# Side-chain changes in a minibinder against troponin C-like isoform X2

The target was the eukaryotic protein troponin C-like isoform X2.

Target sequence: MDDLPPEQIAVLRKAFDAFDREHTGSIPCDMVADILRLMGQPFNKKILEELIEEVDADKSGRLEFEEFITLAAKFIVEEDAEAMQKELREAFRLYDKEGNGYIPTSCLKEILRELDDQLTEQELNMMIDEIDSDGSGTVDFDEFMEMMVGEE

Starting minibinder: PPLSPAETRELVAALMILPGAARKMRGTELFERLMRRTEELMRFIADDAEAYRKVNRLYEYNKRR

Here is the predicted structure of the unmutated complex.
Amino acid sequence: MDDLPPEQIAVLRKAFDAFDREHTGSIPCDMVADILRLMGQPFNKKILEELIEEVDADKSGRLEFEEFITLAAKFIVEEDAEAMQKELREAFRLYDKEGNGYIPTSCLKEILRELDDQLTEQELNMMIDEIDSDGSGTVDFDEFMEMMVGEE
Amino acid sequence: PPLSPAETRELVAALMILPGAARKMRGTELFERLMRRTEELMRFIADDAEAYRKVNRLYEYNKRR
């Protein structure tokens, strides 16, 4: 996954130009949040502010379109089931090293434990029990997908 | 310092798992803690646009659902 689709770039261009009312080729950095909000894109305010600081290293307070596009691309949320499936298969393959088509629930448990060392054994077992619907001790890709992006 | 490509792949895969594993715990303090933990860890990949976007897609999907 390299760049945004051309149609999304065109939408971002239109949004950028709407905020670049003086046609200077740049917008104030603080307008990025407003643009994302206008486009209906979710964002974490704290993370956005940190990323803006990285892009605006010279403290100009303004972003040109190229800088804006690079930043905004990080927050574009696509409801694209095919893209999510592809990305999740890559993650699954990382843990299914032998290519068997499944991973042990113990592997998932260890991943969770590494991410959050405050999880109790009881909490981990509850989470794993919900994932391992047939009690097999393994999770195939379909079960992995259900866990990650299943119906609410 | 930036993560190696291998470290990035491992973190991305793990961070894609955490929000999904947490979604059955909606409405609890555990869910909120796990989502905050995911958000905290996403900062380590913020410099890698593709990696961040992959994780953020699932994070936002599960946060909203």
């Amino acid at each position: 996954m390299d760049d945004l689709p051309p149609e999304q770039i065109a939408v971002l261009r239109k949004a950028f130009d709407a905020f670049d009312r003086e046609h200077t080729g740049s917008i104030p950095c603080d307008m990025v949040a407003d643009i994302l909000r206008l486009m209906g894109q979710p964002f974490n305010k704290k993370i956005l502010e940190e990323l803006i600081e990285e892009v605006d290293a010279d403290k100009s307070g303004r972003l040109e379109f190229e800088e804006f596009i690079t930043l905004a691309a990080k927050f574009i949320v696509e409801e694209d089931a095919e893209a999510m499936q592809k990305e999740l298969r890559e993650a699954f393959r990382l843990y299914d090293k032998e290519g068997n088509g499944y991973i042990p629930t113990s592997c998932l448990k260890e991943i969770l434990r590494e991410l959050d060392d405050q999880l109790t054994e009881q909490e981990l077992n509850m989470m794993i029990d919900e994932i391992d619907s047939d009690g097999s001790g393994t999770v195939d890709f379909d079960e992995f997908m259900e866990m990650m992006v299943g119906e609410e | 310092p930036p993560l190696s490509p291998a470290e990035t792949r491992e973190l991305v895969a793990a961070l894609m798992i955490l929000p999904g594993a947490a979604r059955k715990m909606r409405g609890t303090e555990l869910f909120e803690r796990l989502m905050r933990r995911t958000e905290e860890l996403m900062r380590f990949i913020a410099d890698d646009a593709e990696a961040y976007r992959k994780v953020n897609r699932l994070y936002e999907y599960n946060k909203r659902r």

Every structure and every effect on binding described here was computed by a predictive model, not measured.

## The polar face of helix 3

The K54A variant ranked about the same as the starting design, which remained the current lead. K54, in the binder's third helix, had rested against target E87 and formed a salt bridge with target E90. Alanine kept the E87 contact but could not pair with E90, suggesting that this bridge contributed little.

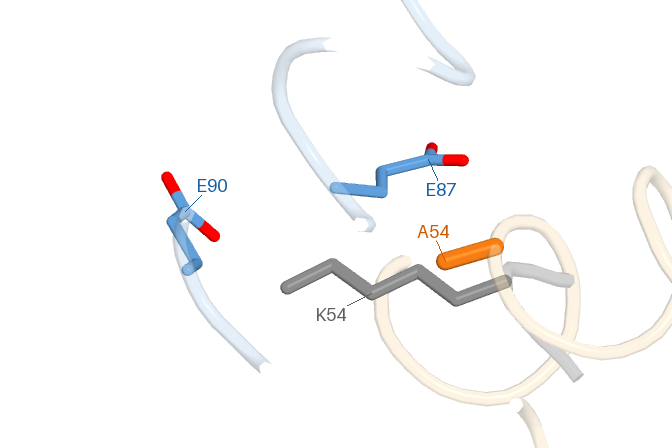
The K54A site beside target E87 and E90, with the old side chain in gray, the new one in orange and target residues in blue. These views use one predicted model apiece and draw its polar contacts as dashes; the discussion ignores those that don't recur across predictions.

E60L, further along the same helix, also left predicted affinity essentially unchanged and was not kept. Leucine lay against target P42 and V77, just as glutamate had. Binder R57 gained a hydrogen bond to the target backbone at E78, while binder N62 lost one at M148. A hydrophobic side chain might seem the natural partner for proline and valine, but it brought no net advantage.

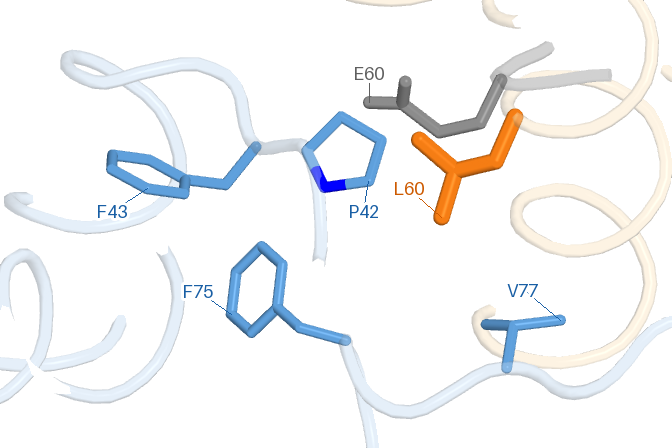
The E60L mutation with target P42, F43, F75 and V77.

## Helices 1 and 2 around target D116 and Y95

R33F ranked worse than the current lead. From helix 2, the binder's arginine had formed salt bridges with target D116 and E123. Phenylalanine leaned on D116 and L119 instead, and several contacts of binder helix 1 shifted. An aromatic ring cannot balance a carboxylate's charge, so the new packing probably failed to repay the lost ion pairs.

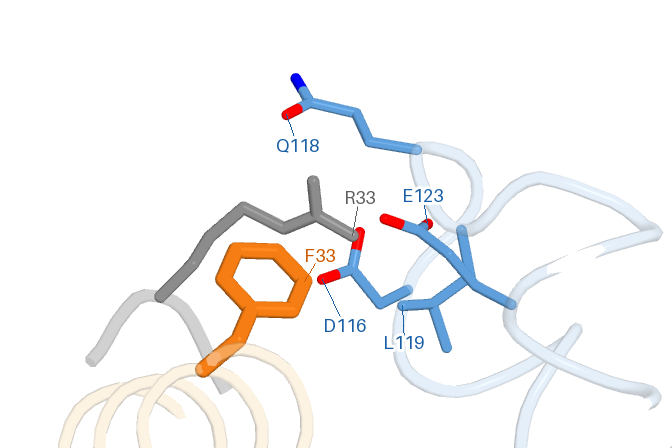
The R33F mutation with target D116, Q118, L119 and E123.

A14M was predicted to destabilize the complex severely. The small alanine in binder helix 1 had sat against target L115. With methionine there, the model could not place the binder reliably, so no new contacts could be read. One plausible inference is that the helix lay too close to the target to admit a long side chain.

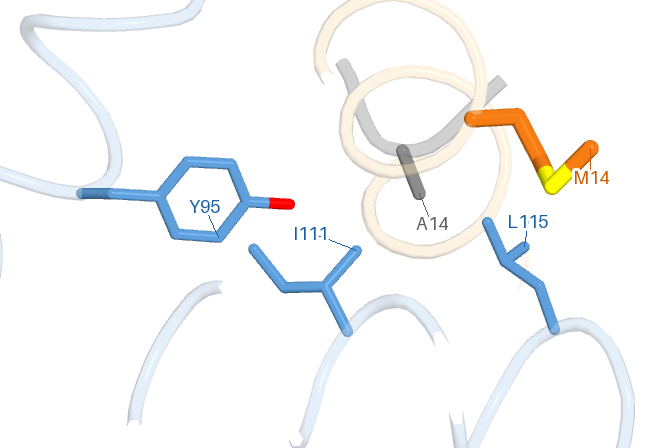
The A14M variant laid onto the earlier design's pose, with target Y95, I111 and L115.

L34V ranked level with the current lead and was set aside. The leucine in binder helix 2 had touched target D116, L119 and M127, whereas the shorter valine only grazed L119 and M127. Neighboring binder R33 also lost its salt bridge to D116. This patch apparently tolerated somewhat looser packing.

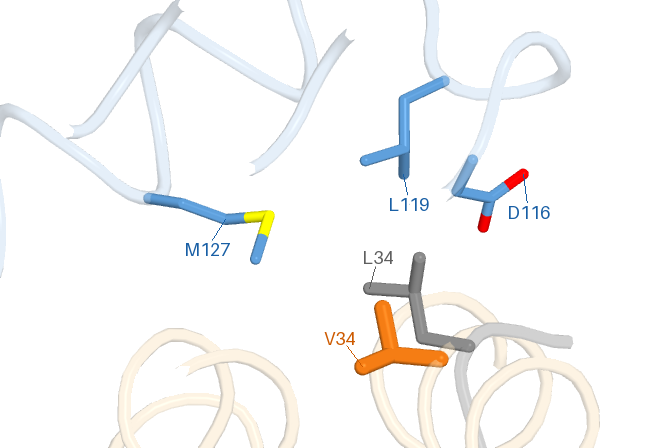
The L34V mutation with target D116, L119 and M127.

E10A was expected to be a much weaker binder. E10, in binder helix 1, had made only glancing contact with target L94 and Y95, yet the alanine variant had no dependable docked arrangement. Such light contacts do not explain so large an effect. The glutamate may have supported the binder's own structure.

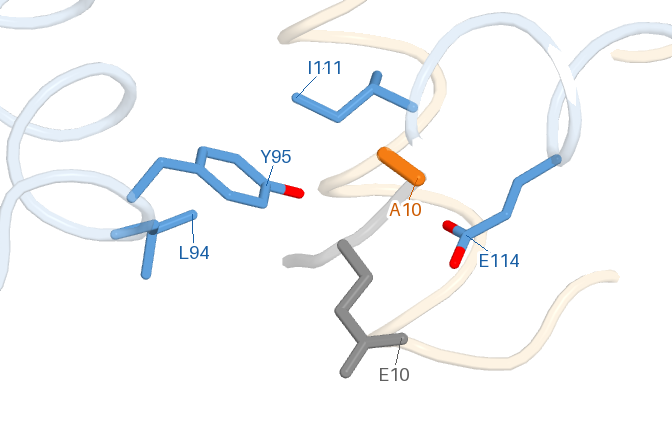
The E10A mutation with target L94, Y95, I111 and E114.

A14L underperformed the current lead by a wide margin in silico. Leucine kept alanine's contact with target L115, reached Y95 and I111, and hydrogen-bonded to Y95 through its own backbone. However, binder A13 lost its packing against target A91 and Y95, and binder M16 lost target E87. As with methionine, the extra bulk probably disturbed the seating of helix 1, a cost that the mutated residue's own contacts did not reveal.

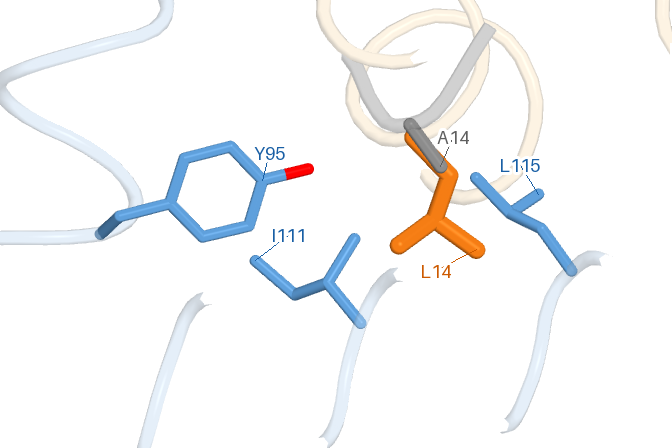
The A14L mutation with target Y95, I111 and L115.

## The binder's C-terminal region

With R65M, predicted affinity was about the same, and the starting design stayed the current lead. The binder's terminal arginine had formed a salt bridge with target E79, while methionine found no lasting partner. Ion pairs at a flexible chain end are often worth little, which may be why this one was dispensable.

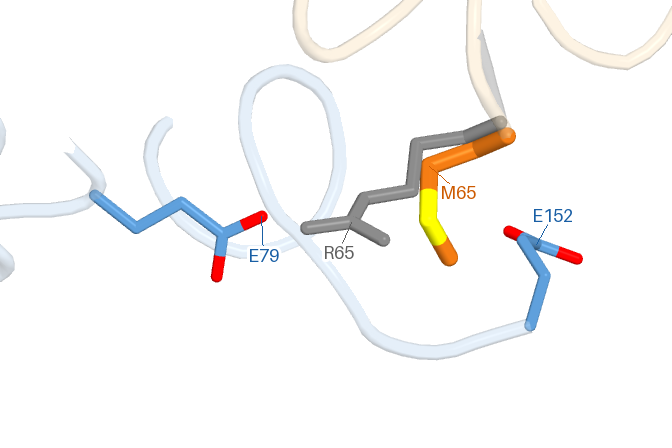
The R65M mutation with target E79 and E152.

E60Q likewise made no appreciable difference to the ranking and was not adopted. Glutamine preserved the contacts with target P42 and V77, and elsewhere binder R23 gained a salt bridge to target E152. Acidic, neutral polar and hydrophobic residues all ranked alike here, suggesting that the contact depended on the carbon portion of the side chain more than on its tip.

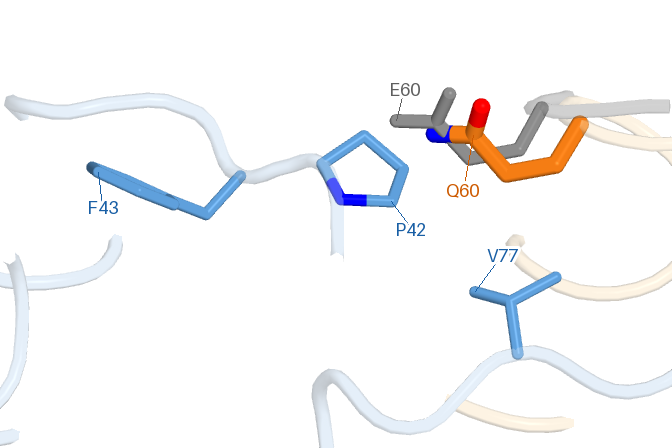
The E60Q mutation with target P42, F43 and V77.

## The acidic rim from target D116 to E130

R33S was expected to be a weaker binder than the current lead. Serine merely brushed target D116 and replaced neither the salt bridge to D116 nor that to E123. Binder R23 also lost its hydrogen bonds to the target backbone. Since both a large aromatic residue and a small polar one underperformed at position 33, the likeliest requirement was a positive charge with enough reach.

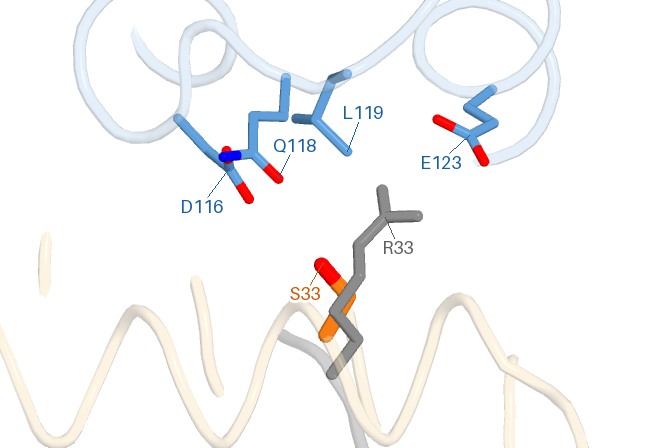
The R33S mutation with target D116, Q118, L119 and E123.

L30K was predicted neither to stabilize nor to destabilize the complex noticeably, and it was not carried forward. In binder helix 2, lysine retained leucine's contact with target E123 and added a salt bridge to it. At the same time, binder R33 lost its own bridge to E123. The new charge seems simply to have taken over an existing partner.

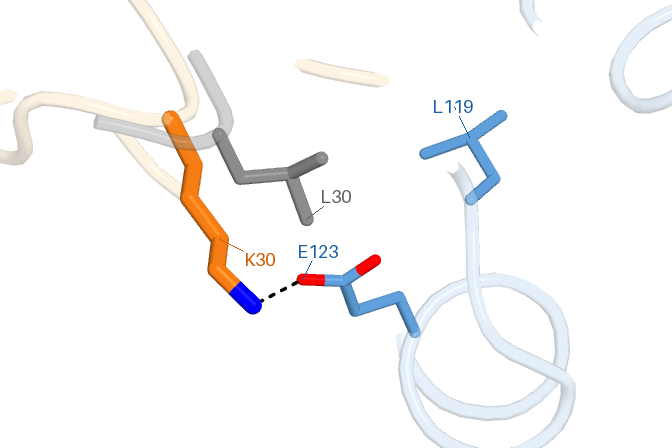
The L30K mutation with target L119 and E123.

The K24R variant performed on a par with the current lead in silico and did not replace it. Both side chains, projecting from binder helix 1, lay along target E130, and binder R26 picked up a salt bridge with target E152 in the variant. Either long, basic residue appeared to suit this acidic neighborhood.

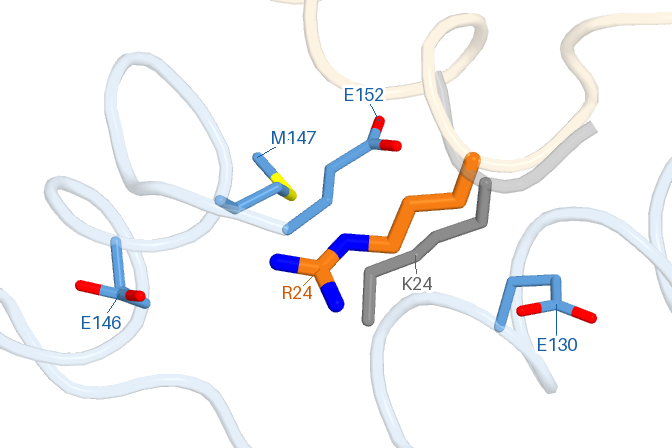
The K24R mutation with target E130, E146, M147 and E152.

## Hydrophobic contacts of helices 1 and 3

A13F ranked worse than the current lead. The alanine in binder helix 1 had nestled against target A91 and Y95. Phenylalanine kept these contacts and extended to target I111 and F144, but binder I17 lost its contact with Y95. The ring probably competed for space that I17, one helical turn away, already served well.

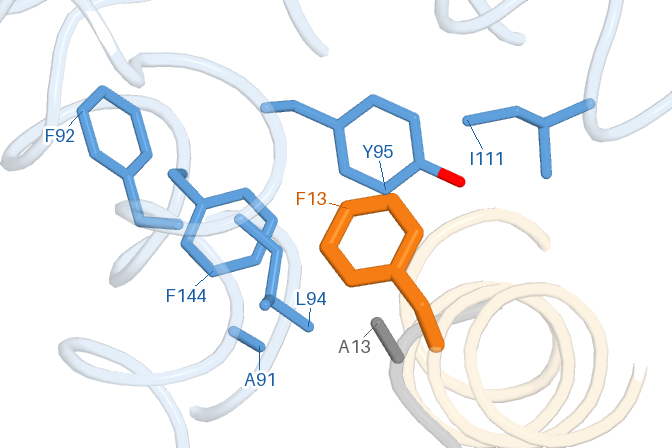
The A13F mutation with target A91, F92, L94, Y95, I111 and F144.

Y61R outperformed the starting design in silico and became the current lead. Like tyrosine, the arginine in binder helix 3 lay against target V149 and hydrogen-bonded to its backbone. Elsewhere, binder L34, K54 and L58 lost contacts with target D116, E90 and L88, respectively, so the contacts do not explain the gain. A positive charge may have suited the acidic surroundings, which included target E79 and E152.

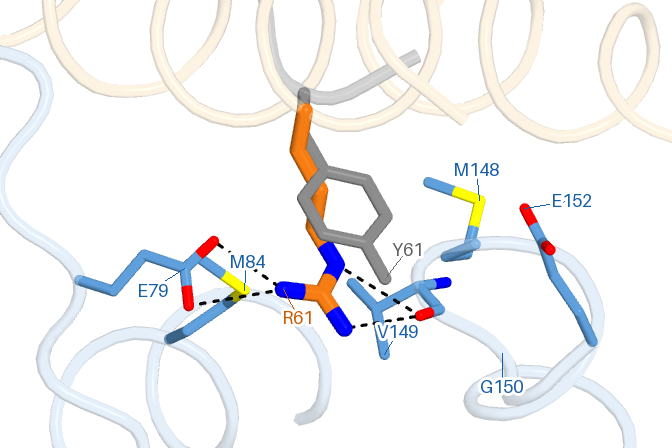
The Y61R mutation with target E79, M84, M148, V149, G150 and E152.

## The N-terminal part of helix 1

R9A, made on the Y61R background, had a far lower predicted affinity than the current lead. Binder R9 had only skimmed target L94, but without it the model settled on no trustworthy binding geometry. That faint contact cannot account for the outcome, and an indirect role in positioning helix 1 is only a possibility.

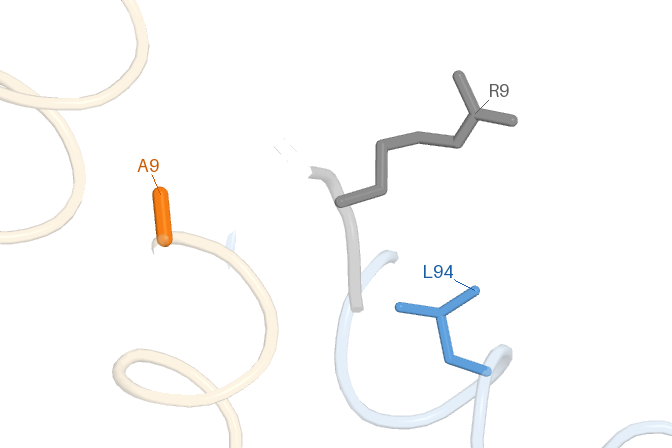
The R9A variant laid onto the earlier design's pose, with target L94.

T8V also ranked far worse than the current lead. Binder T8 had no persistent contact with the target, and the valine variant could not be docked with confidence, so the interface offers no explanation. Valine resembles threonine in shape but lacks its hydroxyl group, which may have mattered within the binder itself.

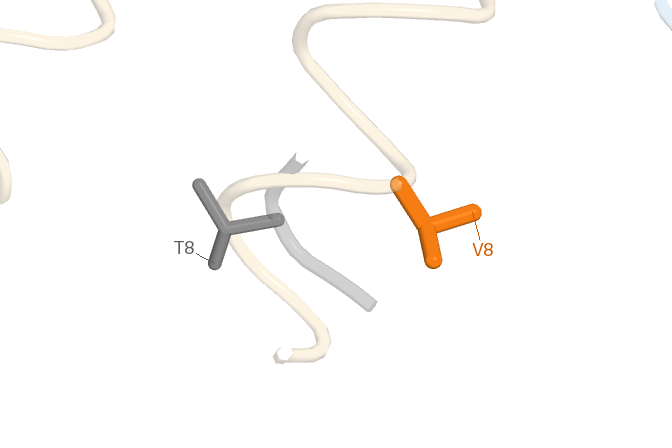
The T8V variant laid onto the earlier design's pose, with no target residue close enough to be drawn.

## Hydrogen bonds to the target backbone

R37I was predicted to destabilize the complex greatly. The arginine in binder helix 2 had hydrogen-bonded to the backbone of target L115 while lying against D116. Isoleucine kept the D116 contact, but its side chain cannot donate a hydrogen bond. Binder R43 also came close to the like-charged target K46. The lost bond was probably an important anchor, although that repulsion may have added to the cost.

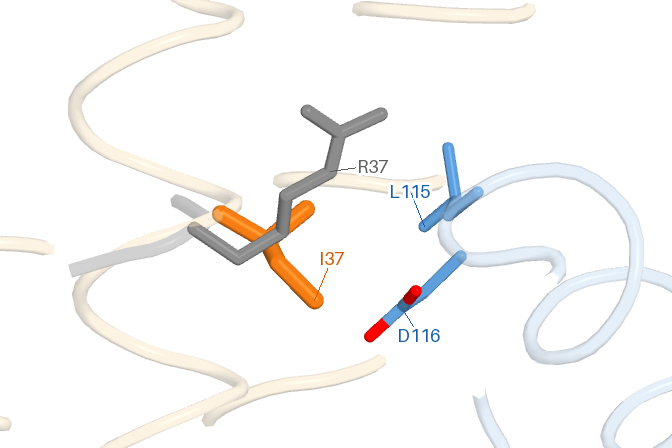
The R37I mutation with target L115 and D116.

R23Y ranked better than the current lead and took its place, retaining Y61R. The arginine in binder helix 1 had hydrogen-bonded to the backbone of target E146 and M147, whereas tyrosine made no consistent target contact. Binder K24 now reached target I131 and M147, and binder R65 hydrogen-bonded to the M147 backbone, though binder I17 lost target I111. The benefit therefore seems indirect: removing the arginine may have let other side chains settle against the target.

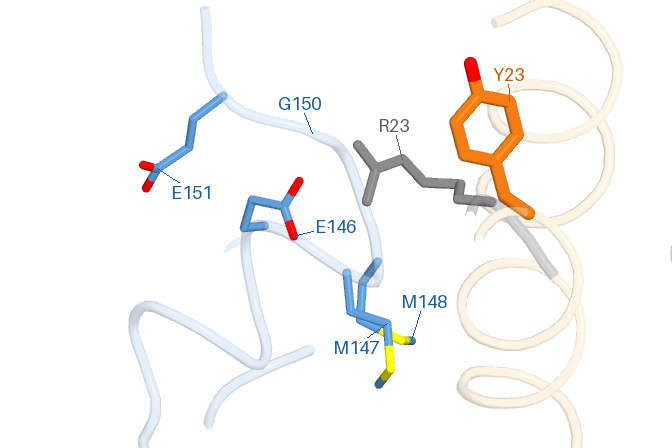
The R23Y mutation with target E146, M147, M148, G150 and E151.

## The resulting complex

The best design overall was R23Y/Y61R. It ranked far better than the starting design, and its interface was predicted with confidence. In this model, binder R61 also formed a salt bridge with target E79, and binder K24 formed one with target E146.

Final sequence: PPLSPAETRELVAALMILPGAAYKMRGTELFERLMRRTEELMRFIADDAEAYRKVNRLYERNKRR

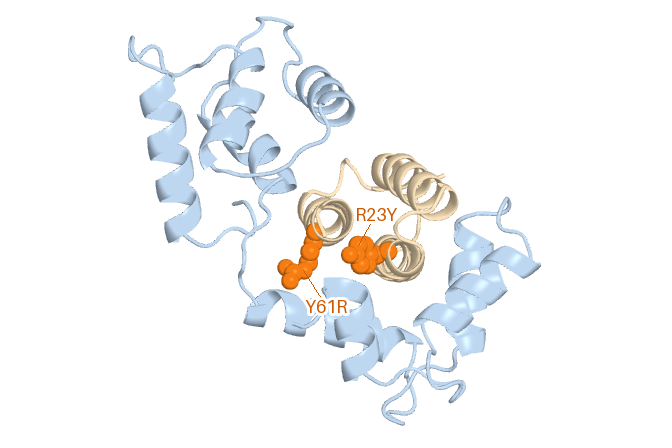
The whole final complex, with the target in pale blue, the binder in pale orange and the side chains that differ from the start as orange spheres.

## What the target wants from a binder

The predictions favored a closely seated helix 1, with alanine at binder positions 13 and 14 facing target A91, Y95 and L115. Every larger residue tried there ranked worse despite any added contacts. Binder M16, I17, L18, A21 and M25 supplied the surrounding hydrophobic packing, although they were not varied. Binder T8, R9 and E10 were best left alone, even though they touched the target little or not at all.

On helix 2, the models favored long, basic side chains: binder R33 to pair with target D116 and E123, and binder R37 to hydrogen-bond to the backbone of target L115. The uncharged replacements tried were all costly, while a second positive charge at binder position 30 added nothing.

Near the target's C-terminus, the predictions preferred arginine to tyrosine at binder position 61 and the reverse at position 23, where direct hydrogen bonds were dispensable. Binder positions 24, 30, 34, 54, 60 and 65 tolerated the substitutions tried. The changes to avoid, on this computed evidence, were added bulk at binder positions 13 and 14, loss of the arginines at 33 and 37, and alterations to the polar residues at 8 to 10.